Designing an antibody Fv against a Halomonas cupin

The binder covers a surface of the Halomonas cupin made mostly of loops. It includes a pair of acidic side chains, a stretch rich in glycine and proline, and a hydrophobic patch of leucine, isoleucine and proline.

Target sequence: MHKAPIVLCPEDKPTSVSVLGTDIEFLVTDDAANGYHITLQSGAEGSGPPPHSHGWDEAFFILTGQVFLTCRDRTYCCQPGTFVNVPAGEVHAFTYGEGGGRMLEITGNGSRAGQLFRELNRDIAPGAPNLDKVAEVFTRNGVTLNL

Starting antibody Fv: VH: DVQLQESGPSLVKPSQTLSLTCSVTGDIDFYFRLSWIRKFPGNRLEYMGYVSILGNTYYNPSLKSRISITRDTSKNQYYLDLNSVTTEDTATYYCANLGNFYWGQGTLVTVSA VL: DIVLTQSPATLSVTPGNSVSLSCRASQSIKDHLHWYQQKSHESPRLLIKASSALASGIPSRFSGSGSGTDFTLSINSVETEDFGMYFCQQRYGGTTTFGGGTKLEIK

Folding the sequences together gives this model.
């Protein structure tokens, strides 16, 4: 089956979902590429995933705002233009700073990120947080929570 | 609307651990963060750190070896532990959600022998 | 860390007069500067958010201005209930910091 090139101009609106209070725009999914998954992500101050790890590589590029990344007991204030690579198995977390932020996220071969985001959107209500349900969705999608 | 209330001992001896609880009522979301701030007798405010509902933390570097901020989401309670206190840790302690500008009433903790 | 320097440390004023309080950041924080009032035995009360936006329920005699590193809180025609401590606060940098405060007292 032949996969077609994708060109998205700024005015194009990719499919997006809300995930744990953040917005995820899908750029490259499994039906468009074999080796990686790419999203644009944005969120308000304080939003972001809990400490976690997974079996695929993950990279970020900060576009606007600030992202506070925690990895290996350090917290980094990631400004626009910062590149981050998190190898498979590394425990990491991030939150957006005041005013929110926006970043590009890339996950590598074997990523289940796309399914994870869609299932979090489907199964997790935006109201009062249900952490047991969040953990269940993460775990069945290959993500270990380090709560 | 969200309400915050600090509780804990008002007197702690030097070298001990200061432990406080912040009880939270009202609706919170996935980006809720509970901060601890203290006001010293000279009216100086110091930001101590936060914990998010999902478990992310930040600690002021000046306190990082002594501070722990935790939560129990089933009780909607947030905790401050400050180890190895001295008389210089005497202050009024506040819990706050700074993103939405909510503050607790504050609790005075005195560290003395 | 981003240091916030408030001046003056103390400001004595007769009710009815107008005053301005200064907050200077050690590096640019754009408009991410908030102003609080704290009266004795009370928690801080938000006055101005994001440099210039008046918080809900705050009298229009309060106003804020500035961006980058220099910020001003103005009180037009000070009233007796306005006496107390005033703090600036930011969360733009690597940590949250507060200014040293300005005490507004009756002359």
């Amino acid at each position: 089956m032949h996969k077609a090139p994708i060109v998205l101009c700024p005015e194009d609106k990719p499919t997006s979902v809300s995930v744990l209070g953040t917005d995820i725009e899908f750029l490259v999914t499994d039906d468009a590429a074999n080796g990686y998954h790419i999203t644009l992500q944005s969120g308000a101050e304080g939003s972001g995933p809990p400490p976690h790890s997974h079996g695929w590589d993950e990279a970020f590029f900060i576009l606007t705002g600030q992202v506070f990344l925690t990895c290996r007991d350090r917290t980094y204030c990631c400004q626009p233009g910062t590149f981050v690579n998190v190898p498979a198995g590394e425990v990491h977390a991030f939150t957006y700073g005041e005013g929110g932020g926006r970043m590009l996220e890339i996950t590598g071969n074997g990523s289940r990120a796309g399914q994870l985001f869609r299932e979090l959107n489907r199964d997790i209500a935006p109201g009062a947080p249900n952490l047991d349900k969040v953990a269940e969705v993460f775990t069945r999608n290959g993500v270990t929570l380090n709560l | 609307d969200v309400q915050l209330q600090e509780s804990g001992p008002s007197l702690v001896k030097p070298s001990q651990t200061l432990s406080l609880t912040c009880s939270v009522t009202g609706d919170i979301d996935f980006y809720f963060r509970l901060s601890w701030i203290r006001k010293f007798p000279g009216n100086r405010l110091e930001y101590m750190g936060y914990v998010s509902i999902l478990g992310n933390t930040y600690y002021n570097p000046s306190l990082k070896s002594r501070i722990s901020i935790t939560r129990d989401t089933s009780k909607n309670q947030y905790y401050l532990d400050l180890n190895s206190v001295t008389t210089e840790d005497t202050a009024t302690y506040y819990c706050a959600n700074l993103g939405n500008f909510y503050w607790g009433q504050g609790t005075l903790v005195t560290v003395s022998a | 860390d981003i240091v916030l320097t408030q001046s003056p440390a103390t400001l004595s004023v007769t009710p009815g007069n107008s005053v301005s309080l200064s907050c200077r950041a050690s590096q640019s924080i754009k408009d991410h500067l908030h102003w609080y009032q704290q009266k004795s035995h009370e928690s801080p009360r938000l006055l101005i958010k994001a440099s210039s936006a008046l918080a809900s329920g705050i009298p229009s005699r309060f106003s804020g201005s500035g961006s980058g590193t220099d910020f001003t809180l103005s009180i037009n025609s000070v009233e007796t209930e306005d006496f107390g401590m005033y703090f600036c606060q930011q969360r733009y940098g690597g940590t949250t910091t507060f200014g040293g405060g300005t005490k507004l007292e009756i002359k």

Residues are numbered sequentially along each chain, not by an antibody convention. All structures here are computed, and the outcomes are judged from the modelled interfaces rather than measured.

At the start, light-chain Arg91 forms salt bridges with target Glu45 and Glu98. Light-chain His32 and His34 hydrogen bond to that same Glu98, and heavy-chain Arg33 pairs with target Glu45. The heavy-chain CDR-H1 and CDR-H2 loops cover the glycine-rich stretch and the hydrophobic patch. Each step is made from the best design so far and compared with it.

Step 1 makes the heavy-chain swaps I28Y and L54Y, and the pair is predicted to diminish binding. Position 28 only grazes target Gly127 and Ala128 with either side chain. In CDR-H2, Tyr54 keeps the leucine's contact with target Pro50 and also reaches Leu131, while heavy-chain Arg33 loses its salt bridge. Extra contact does not guarantee a gain, and the cause of the decline is uncertain.

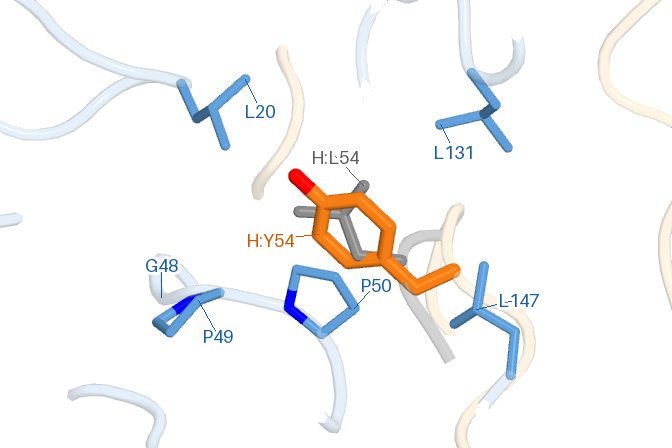
Heavy-chain L54Y is shown near target Pro50 and Leu131, with the old side chain gray, the new one orange and target residues blue. In every panel, a dashed line is a polar contact in that particular model; a bond that most other predictions lack is treated as absent in the text.

Step 2 combines heavy-chain F30R, I53Y and L54R, and underperforms badly in silico. Originally Phe30 rests against target Leu20, Ile124 and Pro129, Ile53 against target Pro129, and Leu54 against target Pro50. The variant cannot be placed reliably, so its contacts are unknown. Arginines plausibly suit these nonpolar surfaces poorly, since burying a charge without a partner is costly.

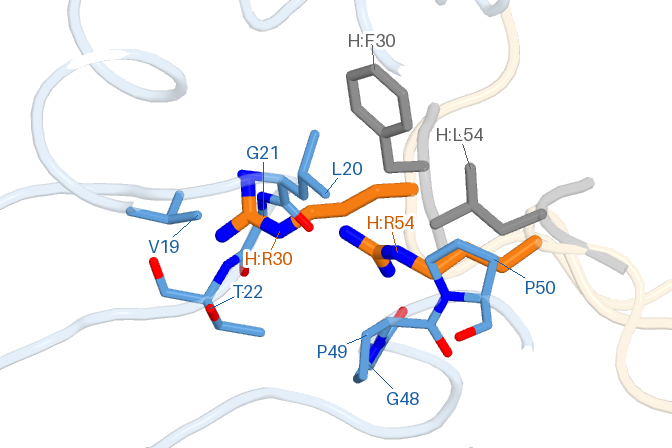
Heavy-chain F30R and L54R are laid onto the earlier pose beside target Leu20 and Pro50.

Step 3, heavy-chain D29T with R33K, leaves predicted binding about the same. Position 29 has no lasting contact in either form. Lys33 still lies against target Gly46 but lacks the arginine's salt bridge to Glu45, which suggests that this bridge is dispensable. The starting design stays in place.

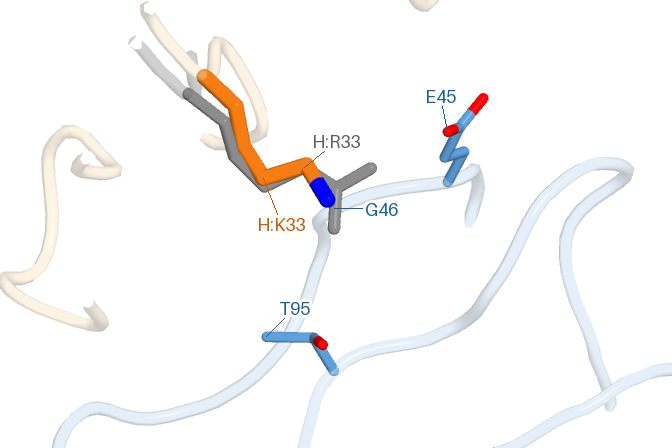
Heavy-chain R33K appears with target Glu45, Gly46 and Thr95.

Step 4 pairs heavy-chain N56D with light-chain G93V and is predicted to diminish binding sharply. Asn56 hydrogen bonds to the backbone of target Pro49 and touches Thr95, while Gly93 just brushes target Phe68. No dependable pose emerges after the swaps. Aspartate cannot donate a hydrogen bond as asparagine does, and valine restricts a backbone that glycine leaves flexible, so either could be responsible.

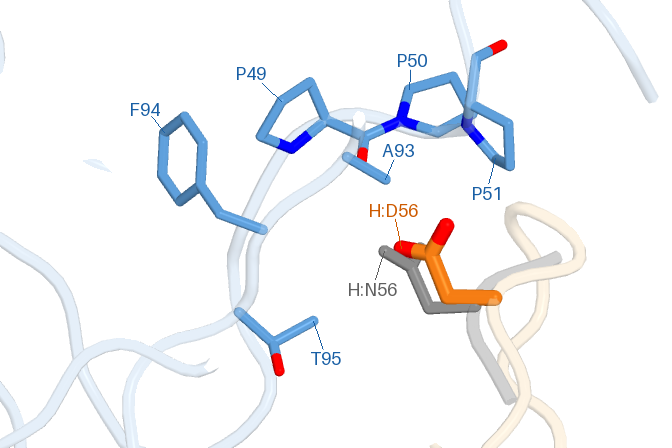
Heavy-chain N56D is overlaid on the earlier pose near target Pro49 and Thr95.

In step 5, heavy-chain F30Y and Y31D join light-chain R91Y, and the variant underperforms by a wide margin in silico. The swaps alter the ring on the hydrophobic patch, the ring against target Gly46 and Ser47, and the arginine between the glutamates. The new contacts cannot be trusted, but removing a positive charge and adding a negative one near an acidic site is a likely problem.

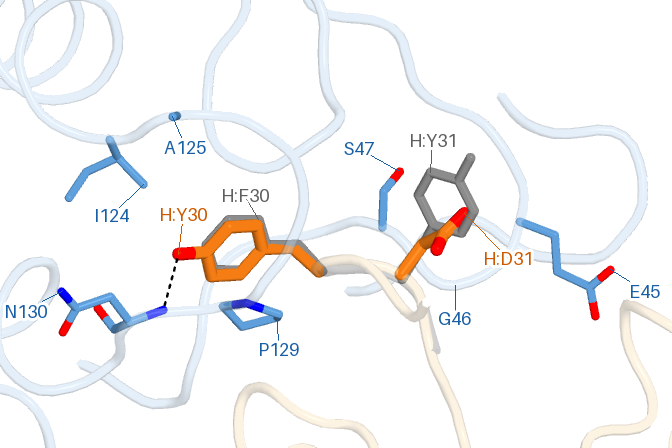
Heavy-chain F30Y and Y31D are drawn with target Glu45, Ser47, Ile124 and Pro129.

Step 6 introduces heavy-chain F30E and light-chain G93A, which are predicted to diminish binding greatly. Glu30 keeps contact with target Leu20, touches Gly21 and hydrogen bonds to the backbone of Gly127, but gives up Ile124 and Pro129. Ala93 only skims target Phe68 and Cys77. The likeliest reading is that a hydrogen bond does not repay trading a hydrophobic ring for a charge, although the alanine may contribute.

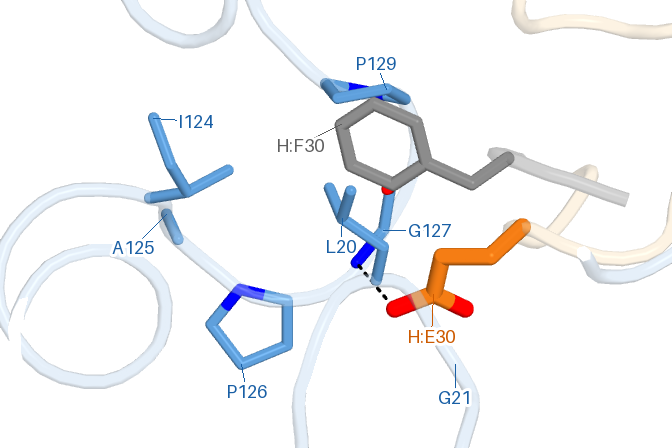
Heavy-chain F30E sits among target Leu20, Gly21, Ile124, Gly127 and Pro129.

Step 7 changes CDR-L3 with light-chain R91M and Y92L, and it underperforms severely in silico. The model finds no convincing placement. Methionine is long but uncharged, so it cannot replace the arginine's salt bridges. Tyr92 bonds to target Gln66 through its backbone, which leucine could also do, making the lost charge the stronger suspect.

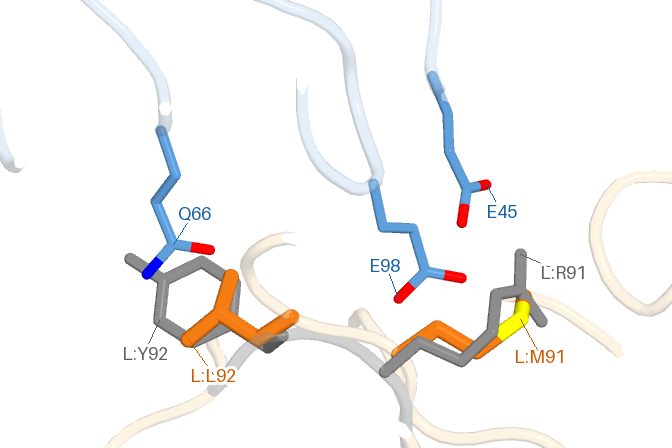
Light-chain R91M and Y92L are set on the earlier pose with target Glu45, Gln66 and Glu98.

Step 8 makes heavy-chain R33Q and light-chain R91S, a combination predicted to diminish binding steeply. Both arginines that pair with the target's glutamates become neutral, and the pose is no longer well defined. Polar side chains alone seem insufficient opposite this acidic site.

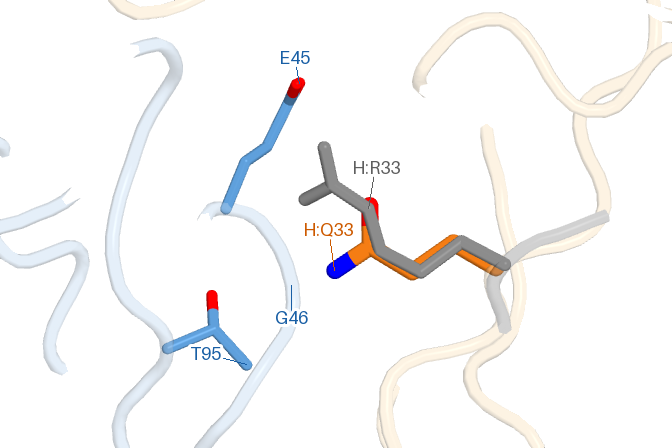
Heavy-chain R33Q is superimposed on the earlier pose beside target Glu45 and Gly46.

Step 9 brings together heavy-chain I53K and light-chain Y92H and G93H, and the result heavily underperforms in silico. Lysine puts a charge where isoleucine meets target Pro129, and histidine adds bulk where glycine approaches target Phe68. Either might disturb the fit, but without a reliable pose the contacts cannot settle the matter.

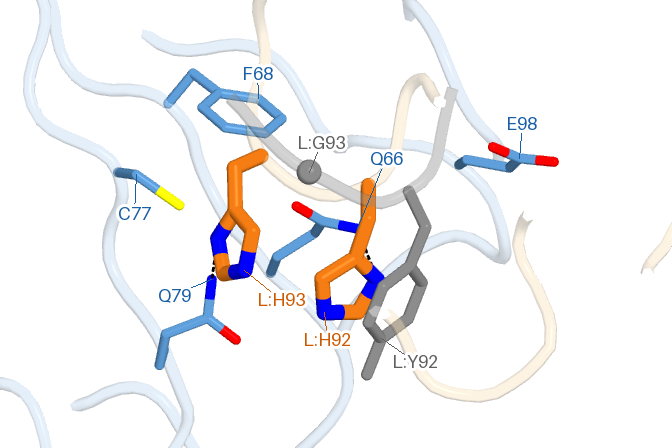
Light-chain Y92H and G93H are shown with target Gln66, Phe68 and Cys77.

Step 10, with heavy-chain Y31K, R33K and N56Y, performs about level with the best design so far in silico and is not kept. Lys31 retains target Gly46 but loses Ser47, and Lys33 again lacks the salt bridge. Tyr56 trades the bond to target Pro49 for one to Thr70 and spreads over Ala93, Phe94 and Thr95. Gains may offset losses, or these positions may simply be tolerant.

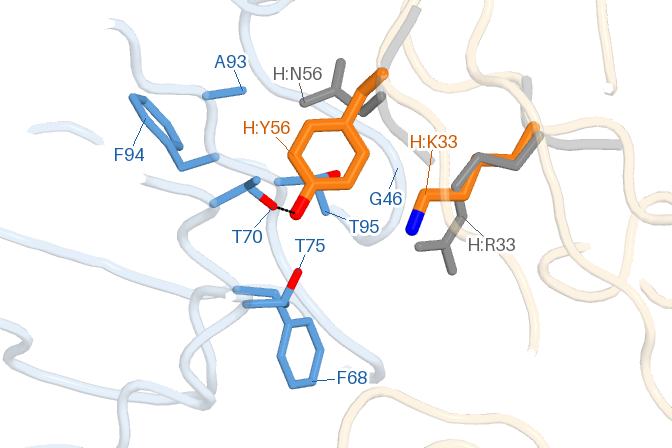
Heavy-chain N56Y and R33K appear with target Gly46, Thr70, Ala93, Phe94 and Thr95.

Step 11 applies heavy-chain I53V and light-chain R91N and Y92H, which are predicted to diminish binding by a large amount. The complex cannot be modelled with confidence. Valine only shortens the side chain facing target Pro129, whereas asparagine removes the charge and reach that serve both glutamates. That again points to light-chain position 91, without isolating it.

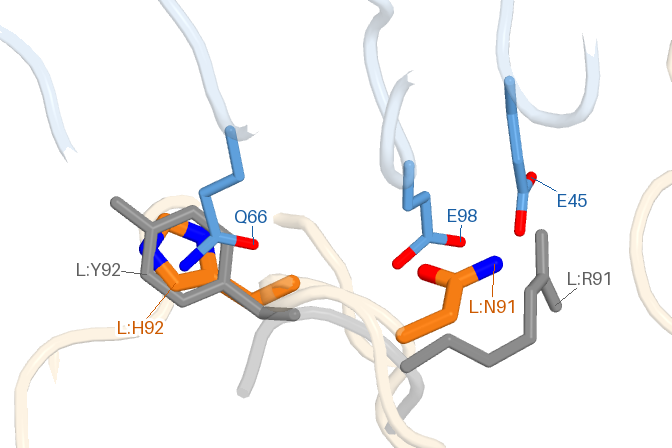
Light-chain R91N and Y92H are laid onto the earlier pose near target Glu45, Gln66 and Glu98.

Step 12 takes heavy-chain I28V and I53E with light-chain Y92W, and underperforms in silico. Val28 loses a marginal contact, and Glu53 still lies against target Pro129. Trp92 keeps the backbone bond to target Gln66 and adds packing there, while heavy-chain Tyr31 gains a hydrogen bond to the backbone of target Gly21. These gains do not explain the decline, though a carboxylate against a nonpolar proline may outweigh them.

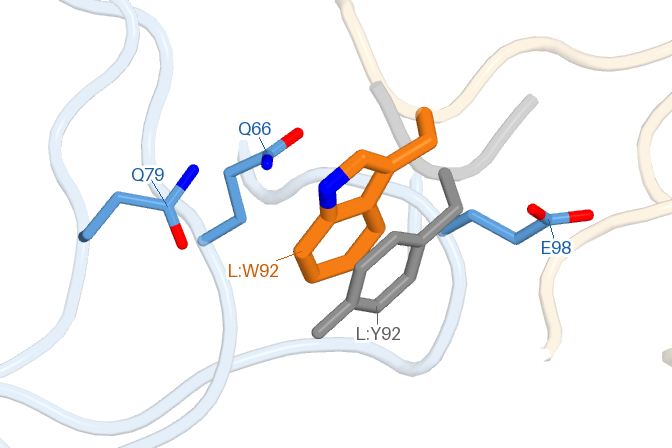
Light-chain Y92W is drawn beside target Gln66, Gln79 and Glu98.

Step 13 makes heavy-chain F30L, Y31T and G99A, and is predicted to boost binding. Leu30 holds target Leu20 and Pro129 but not Ile124, and Thr31 holds target Ser47 but not Gly46. In CDR-H3, Ala99 only grazes target Glu45, as glycine does. The contacts shrink, so they offer no clear explanation. Perhaps a smaller residue 31 fits more easily, or alanine steadies its loop. All three swaps are carried forward in the new best design so far.

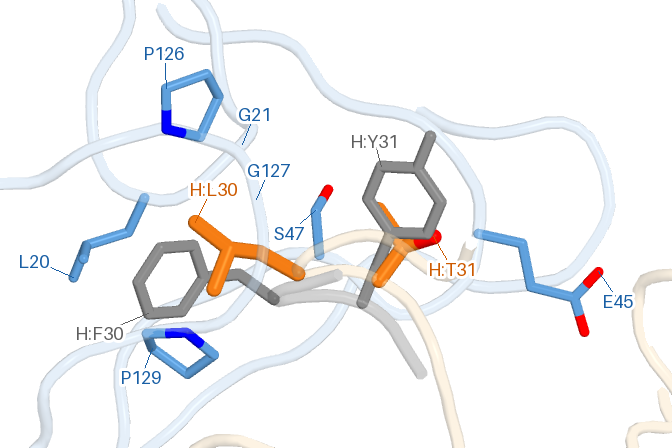
Heavy-chain F30L and Y31T are shown with target Leu20, Ser47 and Pro129.

Step 14 adds heavy-chain I53M and G55R and light-chain R91Q to that design, and drastically underperforms it in silico. No trustworthy pose results. Gly55 sits at the fringe of target Pro51 and Leu147, where arginine may not fit, and neutral Gln91 cannot form salt bridges with target Glu45 and Glu98. The swaps are dropped.

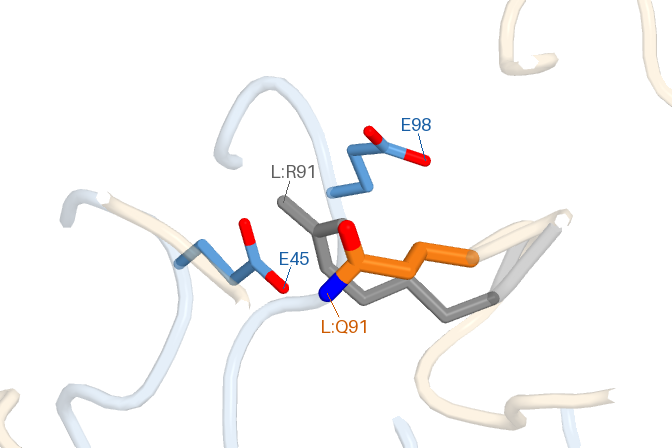
Light-chain R91Q is overlaid on the earlier pose with target Glu45 and Glu98.

Step 15 makes heavy-chain L30Y and T31S, and outperforms the best design so far in silico. Tyr30 keeps target Leu20 and Pro129, adds Ile124, Pro126 and Val134, and hydrogen bonds to the backbone of Asn130. Ser31 touches target Ser47 just as threonine does. Tyrosine probably drives the gain, since it offers both a broad ring and a polar tip, but the serine is not tested separately. Tyr30 also appears in step 5, which suggests that the accompanying swaps cause that decline. Both new swaps are kept.

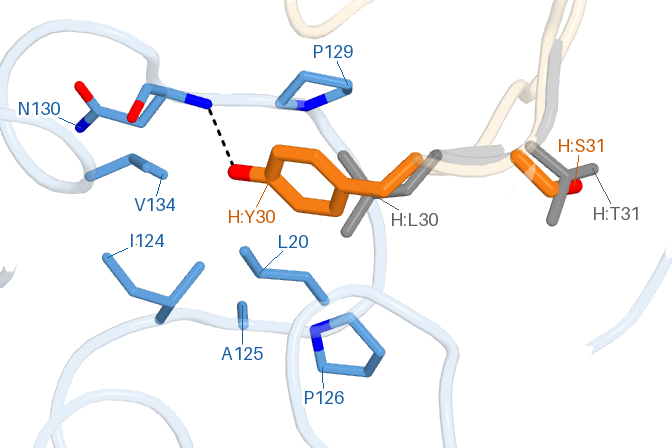
Heavy-chain L30Y and T31S appear with target Leu20, Ile124, Pro126, Pro129, Asn130 and Val134.

The design from step 15 is the best overall. It differs from the start by heavy-chain F30Y, Y31S and G99A, far outperforms it in silico, and has a confidently predicted interface.

Final sequence: VH: DVQLQESGPSLVKPSQTLSLTCSVTGDIDYSFRLSWIRKFPGNRLEYMGYVSILGNTYYNPSLKSRISITRDTSKNQYYLDLNSVTTEDTATYYCANLANFYWGQGTLVTVSA VL: DIVLTQSPATLSVTPGNSVSLSCRASQSIKDHLHWYQQKSHESPRLLIKASSALASGIPSRFSGSGSGTDFTLSINSVETEDFGMYFCQQRYGGTTTFGGGTKLEIK

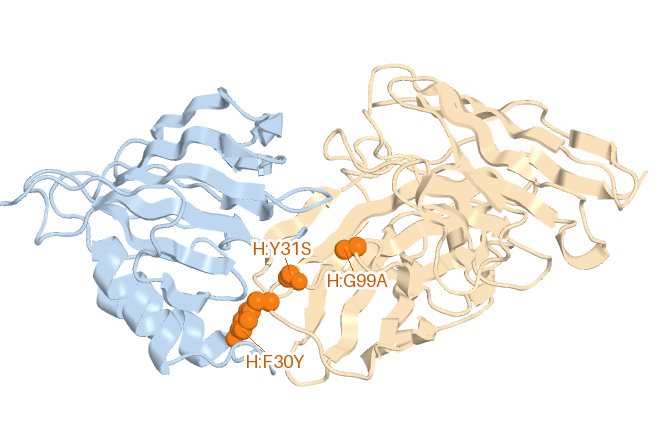
The whole final complex is shown with the target pale blue, the binder pale orange and the side chains that differ from the start as orange spheres.

Against this target, the predictions favor a positive charge at the acidic site and an uncharged, largely hydrophobic side chain on the nonpolar patch. Light-chain Arg91 supplies the first, bridging target Glu45 and Glu98 with support from light-chain His32 and His34. Every variant that replaces it fares far worse, although each carries other swaps too. Heavy-chain position 30 supplies the second: phenylalanine and leucine both serve, and tyrosine covers the patch most fully while bonding to the target backbone.

Around these anchors, the favored design has small heavy-chain residues, Ser31 against target Ser47 and Ala99 now against target Glu45. It keeps heavy-chain Ile53 and Leu54 on the target's prolines, along with the hydrogen bonds from heavy-chain Asn56 and the backbone of light-chain Tyr92. Heavy-chain position 33 appears to accept lysine as well as arginine. With the caution that the swaps come in groups, the predictions argue against neutralizing light-chain Arg91, enlarging light-chain Gly93, placing charges at heavy-chain positions 30, 53 or 54, and putting aspartate at heavy-chain positions 31 or 56.